# Designing a minibinder against Selenoprotein O from Arachnia propionica

Target sequence: MSTAMHFPDDIRRILSGAGWSPNRRVDASAWEAVAAAEEWEVVKPARSFLSRFAGLTITWPAPDGSDREVLLGIGRELEDPSRYEEVVGARLTPVGLGFNRHHTFFIGADGAMYGAFDGDLVRWGTDTVAGLTVVLRNGRPVPLAGF

Starting minibinder: RRELSPEERREREERERERERKRRIRRELLRILVEKLRRRGFPEAERAPSRNFFEFIQRFAPDRWAFFRMVDEVYERGLDPEEAMDEFMRKHGQ

Predicted structure:
């Protein structure tokens, strides 16, 4: 049974503006090669995520007229997941940046979306649809560890 | 990890130094915010350093992106953290 990603209309419009569509498929090998070089494990849910989302820059307006930006894909500048794996209890793959590149997004082996900077760790959602929805709506994540 | 070239090692070290400098600025700005909120009668602000940043900043200033923009401006332009925080609170605070 295939499961289609269903985003709320407002989120779908933001994603479409960045070039995403439900049919989007990309070869993730270049991003996975960066992960391999950094010795980051690419968990199965992260591989699935990358095949649909890697390479996107998602931009949408803030109330003050500035742009908010999320970059999806694996680069060497992403934060190492190891310290957060202990708190989460699952392997994590770094998959993107947000909050003016201060915040690394992770996908866990449990399928959930997390994010962190320098010890401050949150869960954005229990799956990638929920996680991106909360991020793009500037919603409240679940706090897991503090600074 | 595979053996890094000298250039790759230098780049990693530079990224780590920048990350550390920005971390110090973030912590200083958060300390300043907590103090200013205390003086304005928000006693729950005292718990911010021992709790998650996103939970704290969301309560006071829902535009978390603006806080990180302020961190970058302080770093890049050498702004006075007190003055930067006053502007942030004027624009984004209750």
């Amino acid at each position: 049974m295939s499961t289609a990603m269903h985003f709320p209309d407002d989120i779908r419009r933001i994603l479409s503006g960045a070039g995403w569509s439900p049919n989007r498929r990309v070869d993730a090998s270049a991003w996975e090669a960066v992960a391999a070089a950094e010795e980051w494990e690419v968990v199965k849910p992260a591989r699935s995520f990358l095949s649909r989302f890697a390479g996107l820059t998602i931009t949408w307006p803030a109330p003050d007229g500035s742009d908010r930006e999320v970059l999806l894909g694996i680069g060497r500048e992403l934060e190492d997941p190891s310290r957060y794996e202990e708190v989460v209890g699952a392997r994590l793959t770094p998959v993107g940046l947000g909050f003016n590149r201060h915040h690394t997004f992770f996908i866990g082996a449990d399928g959930a979306m997390y994010g962190a900077f320098d010890g401050d760790l949150v869960r954005w959602g229990t799956d990638t649809v929920a996680g991106l929805t909360v991020v793009l709506r500037n919603g409240r994540p679940v706090p897991l560890a503090g600074f | 990890r595979r053996e890094l070239s000298p250039e790759e090692r230098r780049e990693r070290e530079e990224r780590e130094r920048e990350r550390e400098r920005k971390r110090r600025i973030r912590r200083e700005l958060l300390r300043i915010l907590v103090e200013k909120l205390r003086r304005r009668g928000f006693p729950e602000a005292e718990r911010a350093p021992s709790r998650n940043f996103f939970e704290f900043i969301q309560r006071f200033a829902p535009d978390r992106w603006a806080f990180f923009r302020m961190v970058d401006e302080v770093y890049e332009r050498g702004l006075d953290p007190e003055e930067a925080m006053d502007e942030f609170m004027r624009k984004h605070g209750q």

All structures and changes in binding described here were computed, and none was measured.

## Helix 1, helix 4 and the N-terminal loop

The first candidate, Arg15→Phe, changed a helix 1 residue of the binder that lay against the target's Arg76 and Glu77. It was predicted to engage the target far less tightly than the starting design. The phenylalanine found no lasting partner, probably because a ring suited this charged loop poorly.

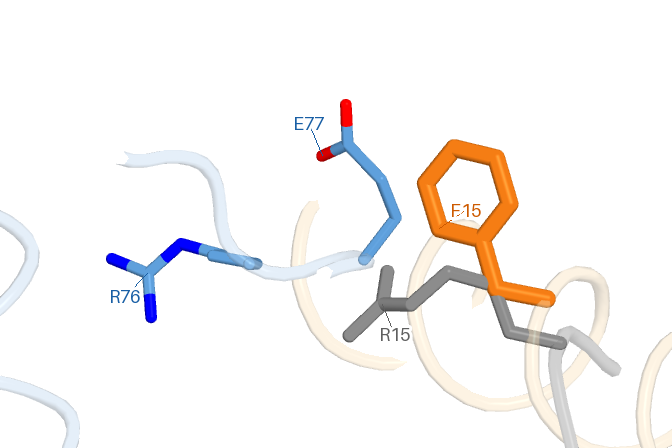
Arg15→Phe near the target's Arg76 and Glu77, with the old side chain gray, the new one orange and target residues blue. Only one of the repeated predictions is pictured each time, with dashes for its possible hydrogen bonds; the discussion ignores those that don't recur across predictions.

Asp72→Gln lengthened a helix 4 side chain that hydrogen-bonded to the target's Asn100 and His102. The predicted strength of binding shrank sharply. The complex could not be modelled reliably, so I can only suggest that glutamine was too long for the site.

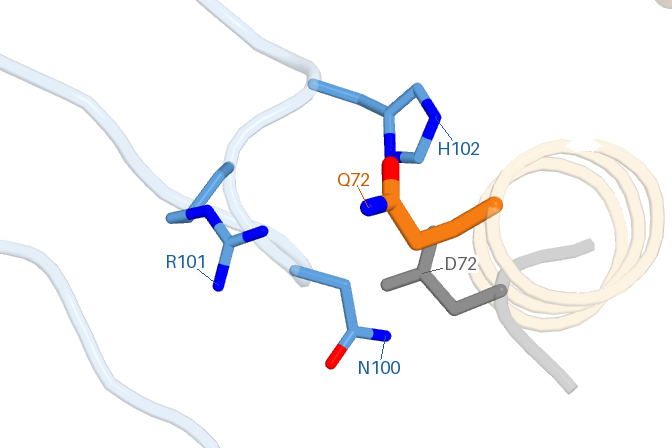
Asp72→Gln beside the target's Asn100, Arg101 and His102.

Arg2→Lys altered the N-terminal loop, where the arginine sat near the target's like-charged Arg76. Next to the starting design, this candidate was predicted to bind about equally well. The lysine only grazed the target's Ala37 and kept the positive charge, so presumably little had changed.

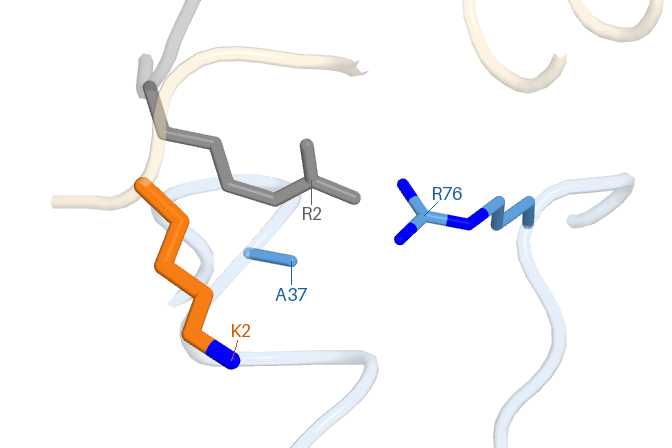
Arg2→Lys with the target's Ala37 and Arg76.

Arg69→Leu removed a helix 4 arginine that made a salt bridge with the target's Asp64 and a hydrogen bond to its Ser66. Computationally, the candidate bound far less favorably than the starting design. No trustworthy placement emerged, but leucine can make neither interaction, which was the likely cost.

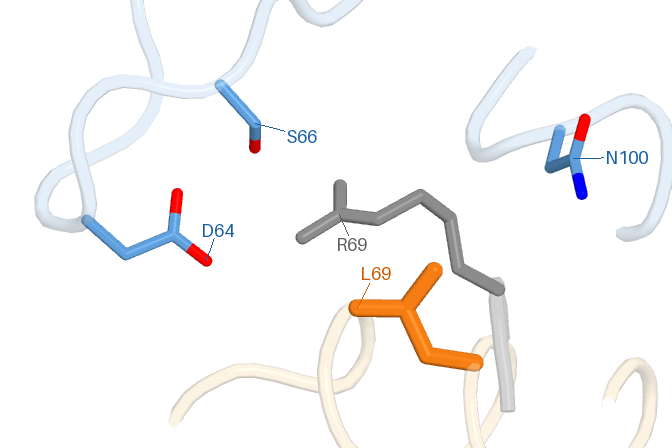
Arg69→Leu near the target's Asp64, Ser66 and Asn100.

## Around the target's Phe99 and Phe117

Glu55→Trp put a large ring on helix 3, where the glutamate just brushed the target's Pro143. In this model, it left the binder no better or worse at binding. Tryptophan also only skimmed that proline, suggesting a position too peripheral for bulk to matter.

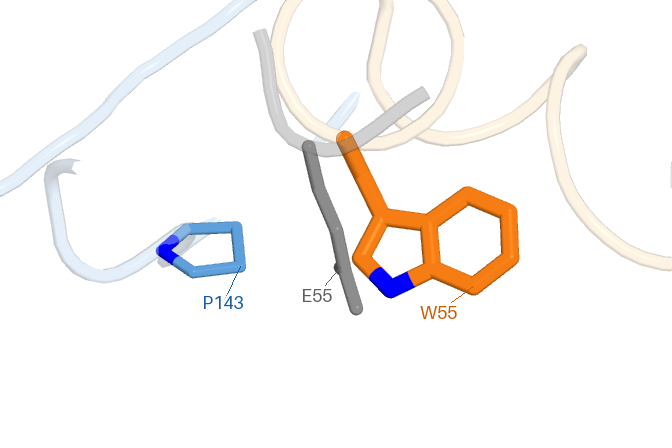
Glu55→Trp beside the target's Pro143.

Arg26→Asp reversed a charge on helix 1. The arginine had hydrogen-bonded to the target's His102, rested on its Phe117 and paired with its Asp118. The candidate was predicted to engage the target far less tightly than the starting design. Its placement was too uncertain to read, but a short acid would probably lose that reach and repel Asp118.

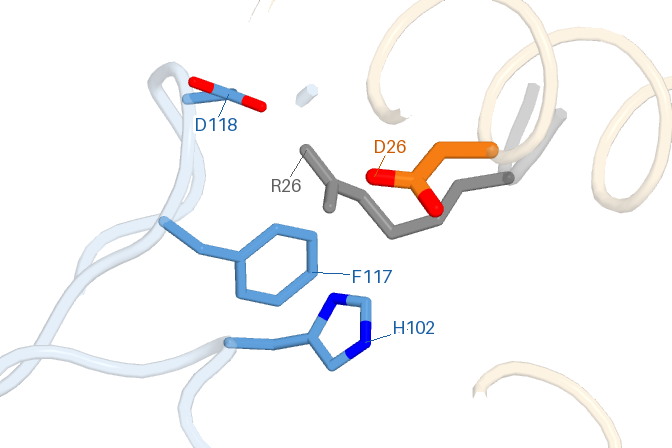
Arg26→Asp, laid onto the earlier design's pose, with the target's His102, Phe117 and Asp118.

Arg64→Ala trimmed a helix 4 residue that packed against the target's Phe99 and Asn138 and hydrogen-bonded to Asn138 and the Gly139 backbone. The predicted strength of binding grew, and this candidate became the working design. The alanine had no consistent contact in this comparison, though later models placed it against Phe99. On helix 1, the binder's Glu16 gained a salt bridge to the target's Arg76, while its Arg12 lost one to the target's Glu38. The contacts alone did not explain the gain; perhaps the long arginine had crowded the interface despite its hydrogen bonds.

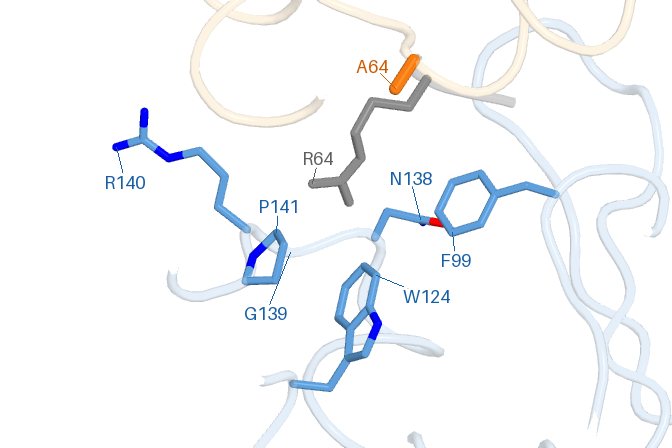
Arg64→Ala with the target's Phe99, Trp124 and Asn138 through Pro141.

Trp65→Thr replaced the neighboring ring, which lay against the target's Trp60, Arg68 and Phe99. Next to the working design, this candidate was predicted to bind worse. Threonine hydrogen-bonded to the target's Arg68, but that apparently could not make up for the broad packing surface lost.

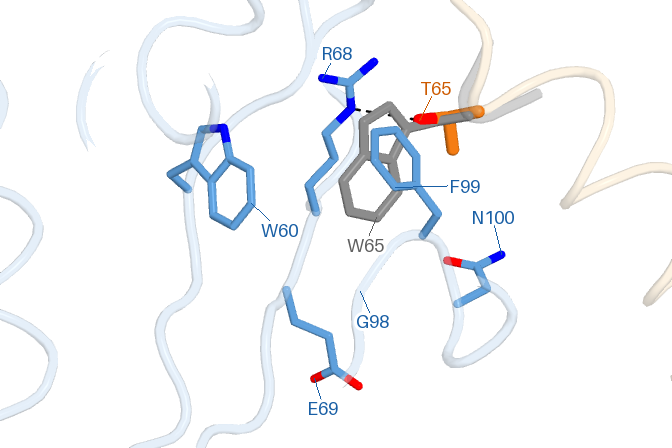
Trp65→Thr among the target's Trp60, Arg68, Glu69, Gly98, Phe99 and Asn100.

## The target's Glu77 and His102

Arg19→Phe changed a helix 1 residue that rested on the target's Glu77. Computationally, the candidate bound less favorably than the working design. The ring made no persistent contact, and the salt bridge from the binder's Glu16 to the target's Arg76 disappeared. As at position 15, this charged loop seemed to offer an aromatic group little.

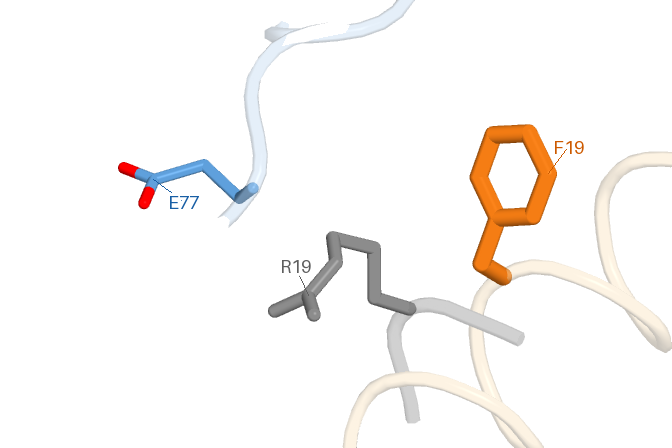
Arg19→Phe beside the target's Glu77.

Asp72→Asn neutralized the aspartate that hydrogen-bonded to the target's Asn100 and His102, while keeping its size. In this model, binding was essentially unchanged from the working design. Asparagine bonded to His102 and the Asn100 backbone, and packed on His102. The negative charge therefore seemed dispensable, which pointed to length as glutamine's problem.

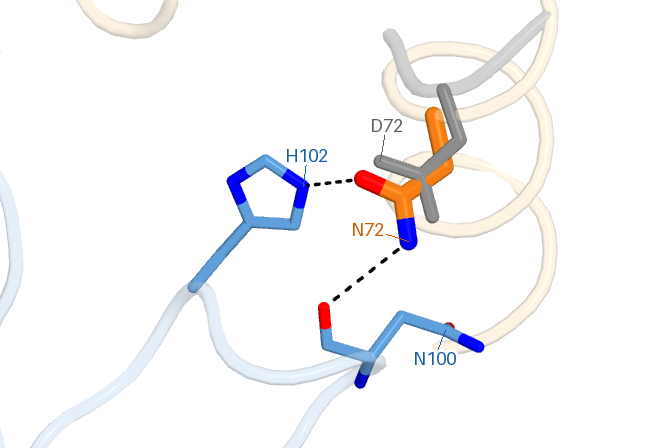
Asp72→Asn with the target's Asn100 and His102.

Asp72→Ser shortened the same side chain facing the target's Asn100 and His102. This candidate was predicted to engage the target more tightly than the working design and took its place, carrying Arg64→Ala + Asp72→Ser. Serine kept only the hydrogen bond to His102. Helix 1 contacts also shifted: the binder's Arg15 paired with the target's Glu38, and its Arg19 bonded to the backbone of the target's Arg76. The Arg15 pairing had also appeared with asparagine, without benefit. Across the substitutions at 72, the simplest inference was that a smaller polar group fitted more comfortably against His102.

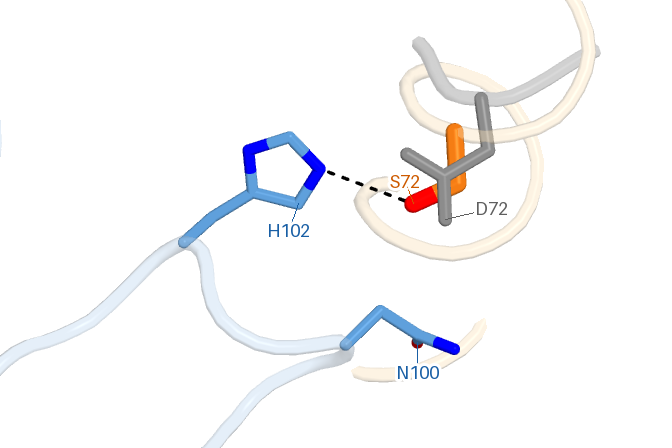
Asp72→Ser with the target's Asn100 and His102.

## Helix 3 and its surroundings

Phe54→Val shrank a helix 3 residue nestled among the target's Phe99, His103, Val122, Trp124 and Pro141. The predicted strength of binding fell steeply. Valine barely reached the target's Asp120, and the binder's Asn52 lost its hydrogen bond to that residue. Leaving this largely hydrophobic pocket unfilled probably unsettled the surrounding interface too.

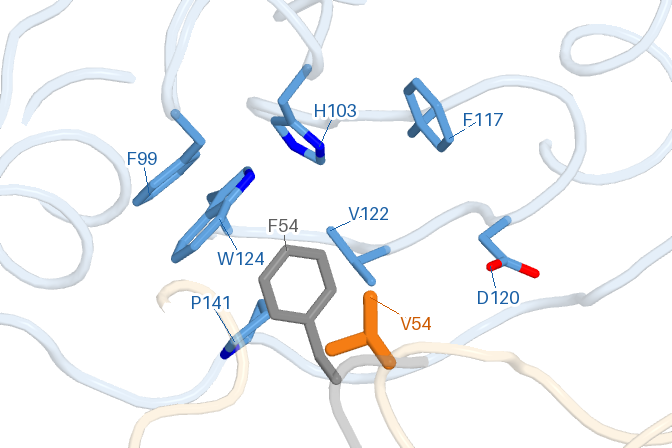
Phe54→Val among the target's Phe99, His103, Phe117, Asp120, Val122, Trp124 and Pro141.

Gln58→His changed a residue further along helix 3 that leaned on the target's Arg140. Next to the working design, the candidate was predicted to bind about as well. Histidine leaned on the same arginine, so either polar side chain seemed adequate.

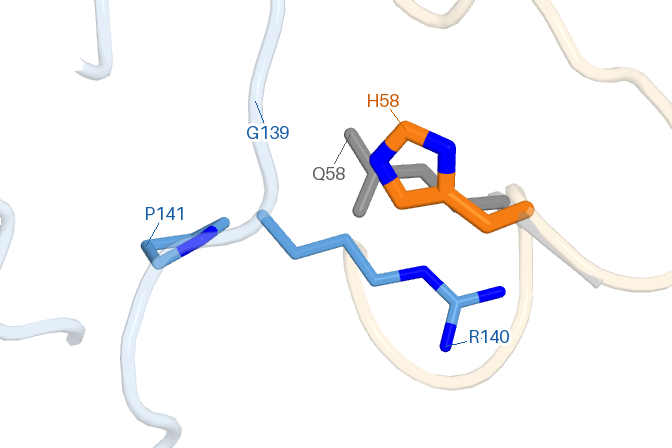
Gln58→His near the target's Gly139, Arg140 and Pro141.

Ala64→Met restored length where the working design's alanine met the target's Phe99. Computationally, the candidate bound far less favorably. Methionine still touched Phe99, but the binder's Asn52 lost its bond to the target's Asp120, and its Leu30 left the target's Phe147. With both arginine and methionine trailing alanine, I suspect that a long side chain here, charged or not, pushed the binder out of its best fit.

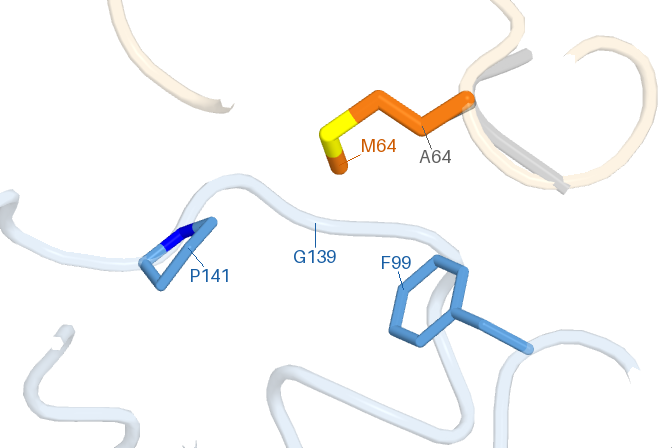
Ala64→Met with the target's Phe99, Gly139 and Pro141.

## The loop before helix 3, and helix 4

Pro49→Ala altered a binder loop residue in glancing contact with the target's Phe147. In this model, the binder was no better or worse at binding than the working design. Alanine made no regular contact, so the proline had probably contributed little.

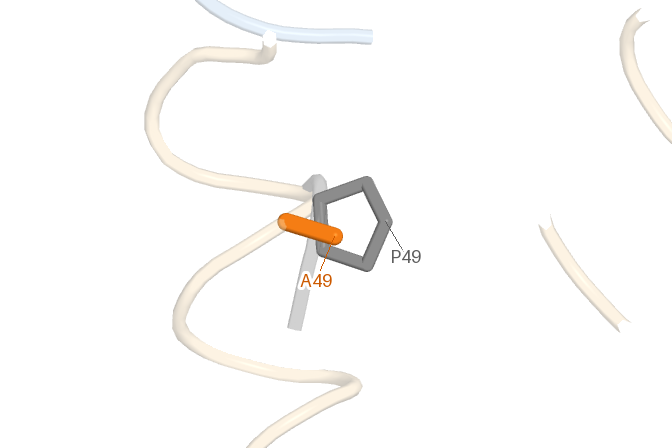
Pro49→Ala, with no target residue close enough to be drawn.

Arg69→Thr put a short polar group in place of the arginine that reached the target's Asp64 and Ser66. The candidate was predicted to engage the target less tightly than the working design. Threonine hydrogen-bonded to the target's Asn100 instead. Since leucine had also fallen short, the arginine's charge and reach probably both mattered.

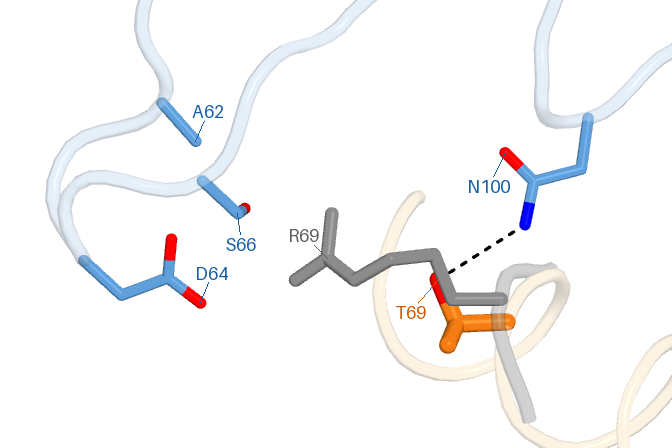
Arg69→Thr near the target's Ala62, Asp64, Ser66 and Asn100.

## The whole interface

The best design carried Arg64→Ala + Asp72→Ser. It had a confidently modelled interface and was predicted to bind far better than the starting design.

Final sequence: RRELSPEERREREERERERERKRRIRRELLRILVEKLRRRGFPEAERAPSRNFFEFIQRFAPDAWAFFRMVSEVYERGLDPEEAMDEFMRKHGQ

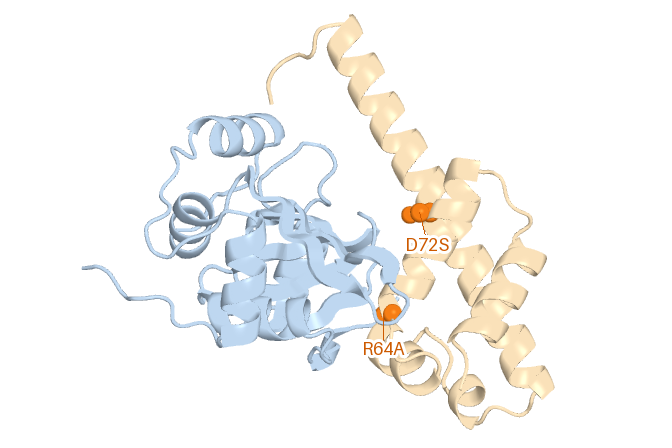
The final complex, with the target pale blue, the binder pale orange and the side chains that differ from the start as orange spheres.

The predictions favored large aromatic anchors on either side of the target's Phe99: the binder's Phe54 in the pocket lined by Val122, Trp124 and Pro141, and its Trp65 against the target's Trp60 and Arg68. The binder's Phe53 and Phe68 packed on the target's Phe117, and its Asn52 hydrogen-bonded to the target's Asp120, though none of these was varied.

They also favored long, positive side chains facing the target's acids, with the binder's Arg26 at Asp118 and its Arg69 at Asp64. Arginines at binder positions 15 and 19 suited the target's Arg76–Glu77 loop better than phenylalanine did. Small residues were preferred at two helix 4 sites: alanine at 64, beside the target's Phe99, and serine at 72, bonded to the target's His102. Binder positions 2, 49, 55 and 58 tolerated the changes tried.

On these predictions, a design should avoid shrinking the aromatic anchors, replacing the arginines at 15, 19, 26 and 69, or putting long side chains at 64 and 72.